The target is DNA-directed RNA polymerase subunit Rpo11 from Pyrobaculum aerophilum.

Target sequence: MSPVLRLEILKLDDKYLELKAKGETYTLFSPLVEYLSNDPDVEYVQFDVDHPLQENAYFKLKVKRGNPLEAIQRAVNAILSDLEELERGFFS

Starting antibody Fv, numbered sequentially along each chain: VH: QVQLVQSGAEVKKPGASVKVSCKAFGYTSDLDIIHWVRQAPGQGLEWVGWILPSIGKTNYAQKFQGRVTMTRDTSISTAYMELSRLRSDDTAVYYCARSTLFNFALDIWGQGTMVTVSS VL: DIQMTQSPSSVSASVGDRVTIACRASESIEYFLNWYQQRPGKAPQLLIYAAKRLQSGVPSRFSGSGSGTDFTLTINSLQPEDFATYYCQQDYTTRLTFGGGTKLEIK

Computed backbone of the complex, before any changes:
Amino acid sequence: MSPVLRLEILKLDDKYLELKAKGETYTLFSPLVEYLSNDPDVEYVQFDVDHPLQENAYFKLKVKRGNPLEAIQRAVNAILSDLEELERGFFS
Amino acid sequence: QVQLVQSGAEVKKPGASVKVSCKAFGYTSDLDIIHWVRQAPGQGLEWVGWILPSIGKTNYAQKFQGRVTMTRDTSISTAYMELSRLRSDDTAVYYCARSTLFNFALDIWGQGTMVTVSS
Amino acid sequence: DIQMTQSPSSVSASVGDRVTIACRASESIEYFLNWYQQRPGKAPQLLIYAAKRLQSGVPSRFSGSGSGTDFTLTINSLQPEDFATYYCQQDYTTRLTFGGGTKLEIK
């Protein structure tokens, strides 16, 4: 099965990451933005759609401490933990 | 399914350089990271560094900084590790392995390349 | 860099036994710990990621636990194919480090 969402790295440096998304879905990036916006090491996080007809979307992340990959990995782990909590509560 | 295939065994003298290749077959992503991990005979695993092939960004273990260079050729889905000024204690099996940028668990490994450094 | 310490360095056990292997980090790594199995002459294979999550295709007799600095791999009801060397590895930072390994031998 081909992926619904394709991701491309536009920029990665010590403090900044920019991803381009095609076949966009707010399902993935909405929780990432939420967790990262609450991370004290994150300076700025944004997910924007560039043009409706092109269906390109952009994820931008700047950190003030550490590096952006570590911040994303923390957010992904937190999302997975919360999904496990929901699963237990929903089916318990 | 992704598969990583590495170049063949190498025998080198001290002071020489070696370049090991790692070719990816199957579905890959621009978010894939190629790590290099070595294992001396009878010893544990030692991380050498990683490369993000889509943009060429690298990160090296401090022990190898200045002696290792990781490169790629995206047109043939291949990553390379070059280790210079070889010493006898660089004798090891060198593995390439894959993670994504979302977590650095190494879920696909190459078969390993034996590099022997002897005078 | 974060140091990872495994214990014991080796353990002898019989088919059907329950075995635990410990891994300790020199500083908190939260849940960012992975476990690998390496059979003699083979490349390592990922068993567990994020401390407790089984990689696809890994039998349920393997489980992981722990957070912070202290982690455990448990193998319930050992099978012949489980006699191998096991490594922990942290990915709390993007500069990876491995534990020294634990060799599991048949008694």

All structures and binding effects here come from computation, not experiment.

Trial 1 changes light A to L at position 50, in CDR-L2, where alanine grazes target N77. Predicted binding is about the same, and the starting design remains the running best. Leucine rests against N77, but light K52 loses its salt bridge to target E84, which may cancel any gain.

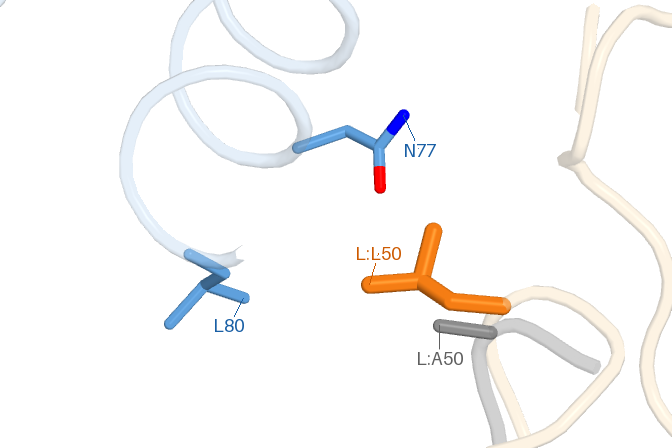
Light A (gray) to L (orange) at position 50, with target N77 and L80 in blue. These views use one predicted model apiece and draw its polar contacts as dashes; the text counts only contacts that most of the models share.

Trial 2 changes heavy K to L at position 57, in CDR-H2. The lysine lies against target L12 and forms a salt bridge with target D14. The design ranks worse and is dropped. Leucine keeps the L12 contact but cannot pair with D14, a likely source of the loss.

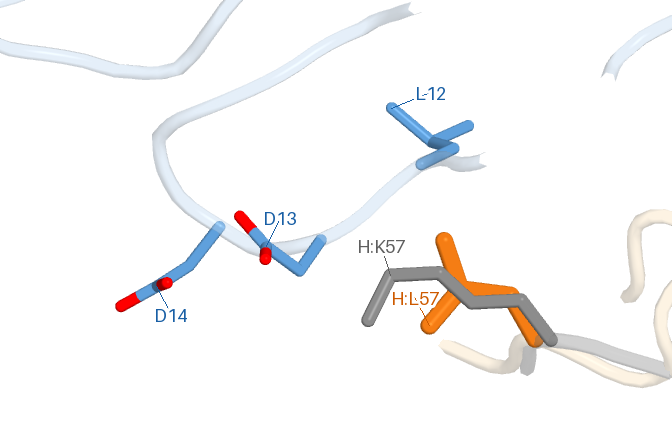
Heavy K to L at position 57, with target L12, D13 and D14.

Trial 3 combines heavy K to L at position 57 with three light edits: Y to T at position 31, Y to N at position 92, and T to Q at position 94. The lysine contacts target L12 and D14, and the tyrosines brush target N77 and E70, respectively. The threonine touches target L69 and E70, hydrogen-bonding to E70 through its backbone. Predicted binding is far weaker, and the set is discarded. No reliable bound arrangement emerges, so contacts cannot explain the drop or single out an edit.

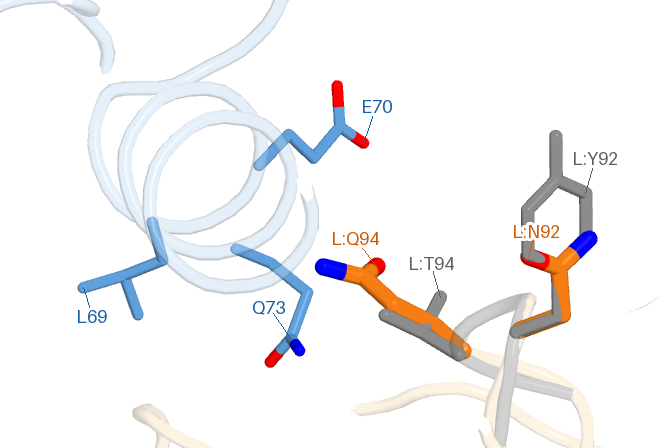
Light T to Q at position 94 and Y to N at position 92, with the old binder overlaid on the new pose beside target L69, E70 and Q73.

Trial 4 changes heavy I to W at position 55, heavy F to S at position 104, light E to D at position 30, and light D to Q at position 91. The isoleucine covers target I9 and L12, the phenylalanine meets target Q73, and the acids graze target R74 and Q73, respectively. This set ranks worse and is not kept. Tryptophan spreads along target I9 to L12 and serine hydrogen-bonds to Q73, while heavy L101 leaves I9. Lost CDR-H3 packing may outweigh the gains, though no edit is isolated.

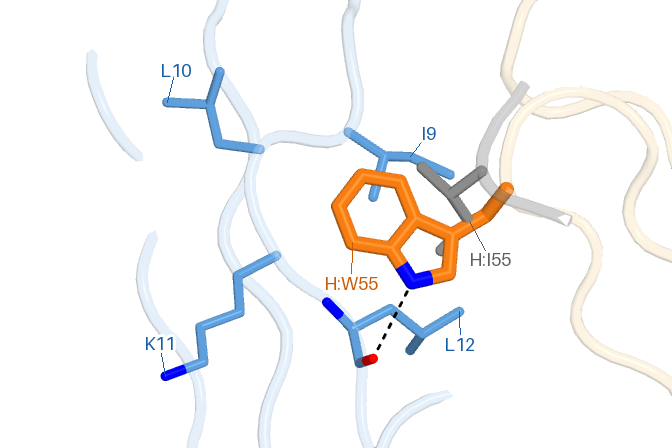
Heavy I to W at position 55, with target I9, L10, K11 and L12.

Trial 5 changes light F to Y at position 32, in CDR-L1, where the ring lies on the target's helical residues Q73, R74 and N77. The variant is predicted to bind worse and is set aside. Tyrosine loses Q73, and light K52 comes near the similarly charged target R88. The added hydroxyl may force a less favorable fit.

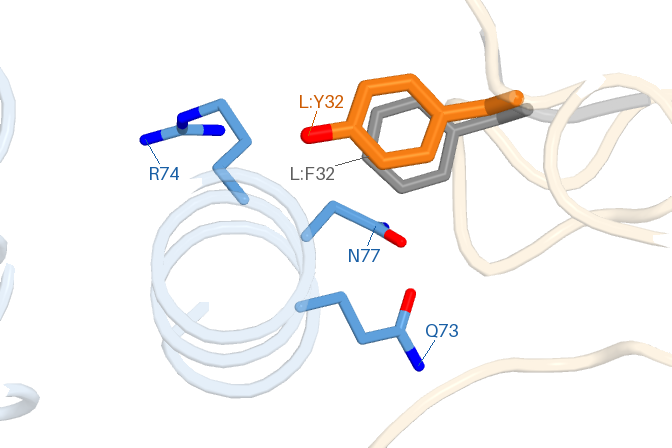
Light F to Y at position 32, with target Q73, R74 and N77.

Trial 6 changes heavy L to A at position 31, heavy L to W at position 101, light Y to V at position 31, and light T to Y at position 93. Heavy L31 touches target L7 and I9, while heavy L101 contacts target I9, L69 and Q73. The light residues skim target N77 and E70. The ranking barely moves, and the running best stands. Tryptophan reaches target L7, L17, L19 and I72, but alanine gives up L7 and heavy F102 gives up I72, suggesting that packing is mostly redistributed.

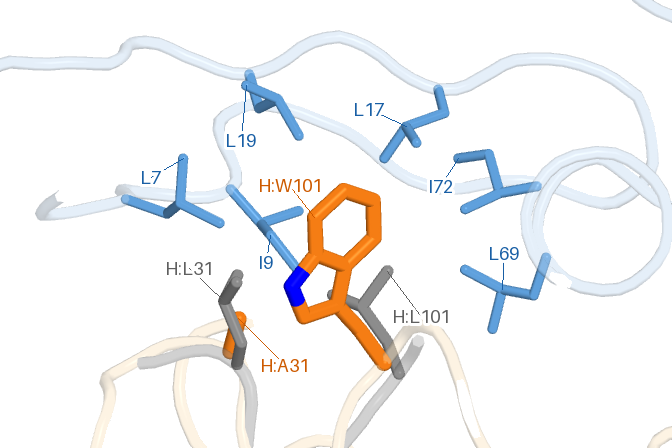
Heavy L to W at position 101 and L to A at position 31, with target L7, I9, L17, L19, L69 and I72.

Trial 7 changes light F to D at position 32, replacing the ring that sits on target Q73, R74 and N77. Predicted binding is stronger, and this becomes the running best. The aspartate and heavy N103 both hydrogen-bond to N77, and light Y31 settles against target N77 and A78. A short hydrogen-bond acceptor seems to suit this polar surface better than either aromatic ring.

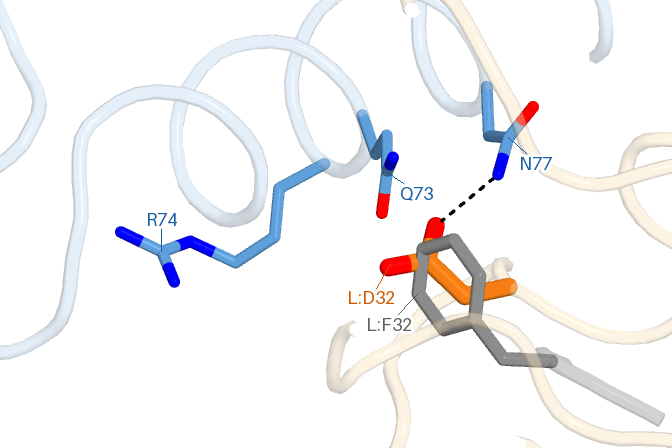
Light F to D at position 32, with target Q73, R74 and N77.

Trial 8 changes heavy L to I at position 101, in CDR-H3. Leucine touches target I9 and L69, and its backbone hydrogen-bonds to target Q73. The design ranks level with the running best and is not adopted. Isoleucine trades I9 for target L19 and keeps the rest, apparently an even exchange.

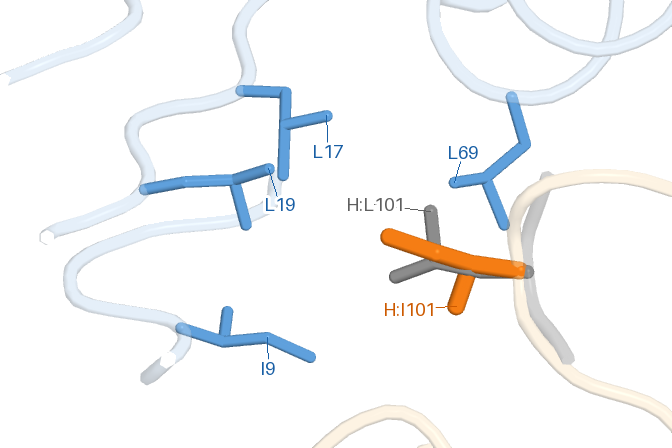
Heavy L to I at position 101, with target I9, L17, L19 and L69.

Trial 9 changes heavy K to Y at position 57. In the running best, lysine touches target L12 but no longer bridges to target D14. Predicted binding is slightly weaker, so lysine stays. Tyrosine also touches L12. The small cost may arise elsewhere, as heavy W50 leaves target L69 and heavy D30 leaves target E8.

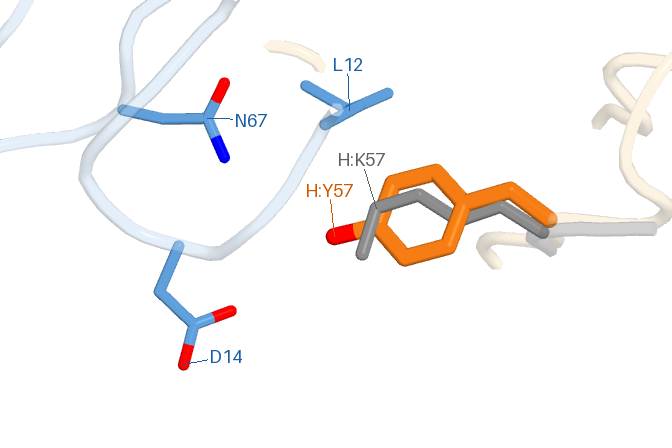
Heavy K to Y at position 57, with target L12, D14 and N67.

Trial 10 makes four heavy edits: L to I at position 52, K to Y at position 57, L to I at position 101, and N to L at position 103. Beforehand, heavy L52 touches target I9, K57 touches target L12, L101 contacts target I9, L69 and Q73, and N103 hydrogen-bonds to target N77. The combination ranks better, and all four edits enter the running best. Heavy Y57 hydrogen-bonds to target D14, and heavy I101 adds target L19, while heavy I52 and L103 make only glancing contacts. Heavy F102 gains target F29 and a backbone hydrogen bond to Q73. Since the edits at 57 and 101 do not help alone, the gain may come from the other two or from a joint adjustment of the loops.

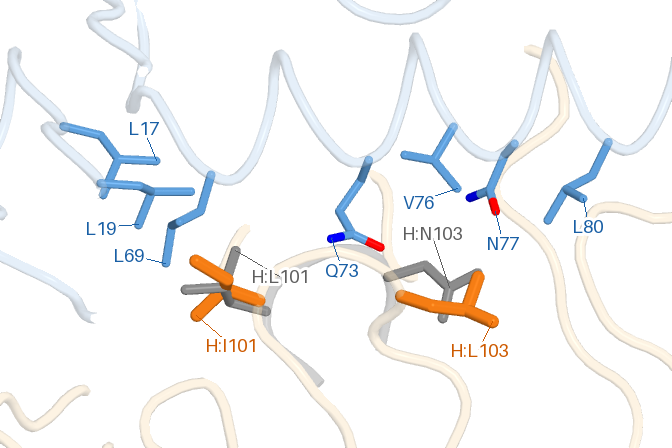
Heavy L to I at position 101 and N to L at position 103, with target L17, L19, L69, Q73, V76, N77 and L80.

Trial 11 changes light D to T at position 91, in CDR-L3, where aspartate now hydrogen-bonds to target N77. The design is predicted to bind better and becomes the running best. Threonine only skims target Q73 and N77, while heavy D30 gains a hydrogen bond to the backbone of target I9. The local contacts do not explain the gain, though removing a charge near light D32 might help.

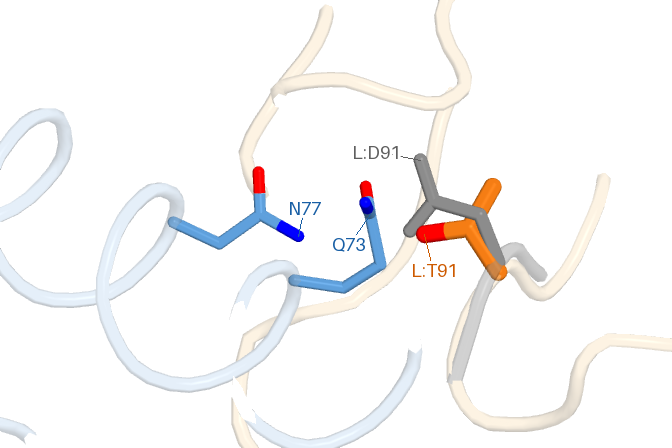
Light D to T at position 91, with target Q73 and N77.

Trial 12 changes light Y to A at position 92, where the ring now leans on target R74. Predicted binding holds about steady, and tyrosine is retained. Alanine just reaches target E70, and light K52 gains a hydrogen bond to target S81 as some heavy-chain contacts lapse. The ring seems to contribute little overall.

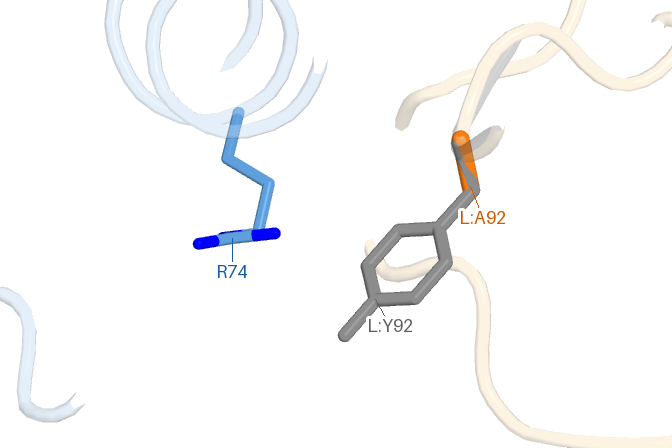
Light Y to A at position 92, with target R74.

Trial 13 changes heavy D to W at position 30, in CDR-H1. Aspartate touches target E8 and hydrogen-bonds to the backbone of target I9. The variant ranks about the same and is not carried forward. Tryptophan lies across both residues, perhaps making up in packing for the lost hydrogen bond.

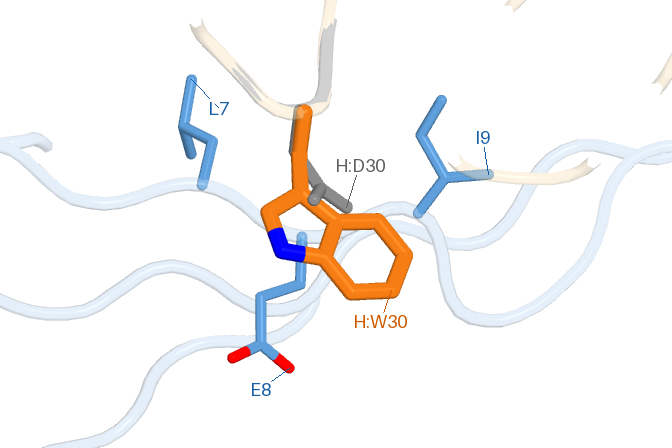
Heavy D to W at position 30, with target L7, E8 and I9.

Trial 14 changes light T to K at position 94. Threonine touches target N67 and E70, hydrogen-bonding to E70 through both backbone and side chain. Predicted binding is essentially unchanged, so threonine stays. Lysine keeps the packing and the backbone bond but forms no salt bridge, suggesting that the shared contacts matter more than the hydroxyl.

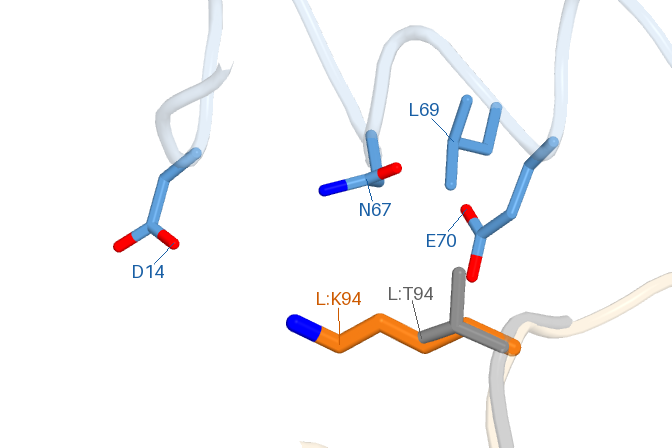
Light T to K at position 94, with target D14, N67, L69 and E70.

The overall best is the design from trial 11, which ranks far better than the start. It carries heavy I52, Y57, I101 and L103, with light D32 and T91.

Final sequence: VH: QVQLVQSGAEVKKPGASVKVSCKAFGYTSDLDIIHWVRQAPGQGLEWVGWIIPSIGYTNYAQKFQGRVTMTRDTSISTAYMELSRLRSDDTAVYYCARSTIFLFALDIWGQGTMVTVSS VL: DIQMTQSPSSVSASVGDRVTIACRASESIEYDLNWYQQRPGKAPQLLIYAAKRLQSGVPSRFSGSGSGTDFTLTINSLQPEDFATYYCQQTYTTRLTFGGGTKLEIK

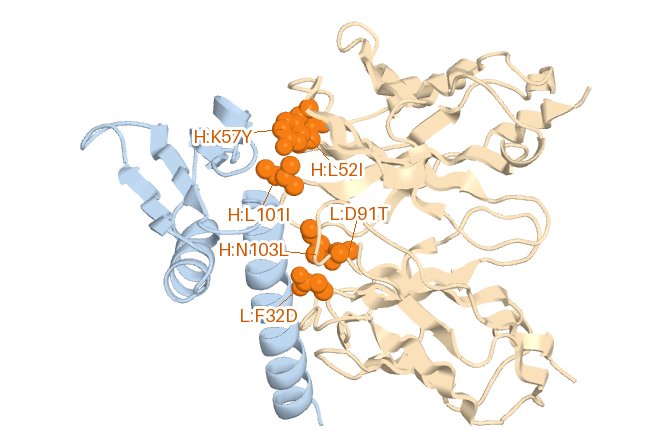
The final complex, with the target pale blue, the binder pale orange, and side chains that differ from the start as orange spheres.

The predictions favor hydrophobic heavy-chain side chains where the target's strands meet its helices. Heavy I101 and F102 together cover target L7, I9, L17, L19, F29, L32, L69 and I72, flanked by heavy L31, W50, I55 and F104, while the CDR-H3 backbone hydrogen-bonds to target Q73. Heavy Y57 covers target L12, but is favored only as part of the set with heavy I52, I101 and L103.

Along the polar helix face, they favor small polar light-chain residues: aspartate at 32 to hydrogen-bond with target N77, and neutral threonine at 91. The backbone of light 94 holds target E70, and light K52 and R53 form salt bridges with target E84, E85 and E87. The predictions argue against phenylalanine or tyrosine at light 32, aspartate at light 91, and leucine at heavy 57. Extra bulk at heavy 30 or light 50 adds contacts without strengthening predicted binding.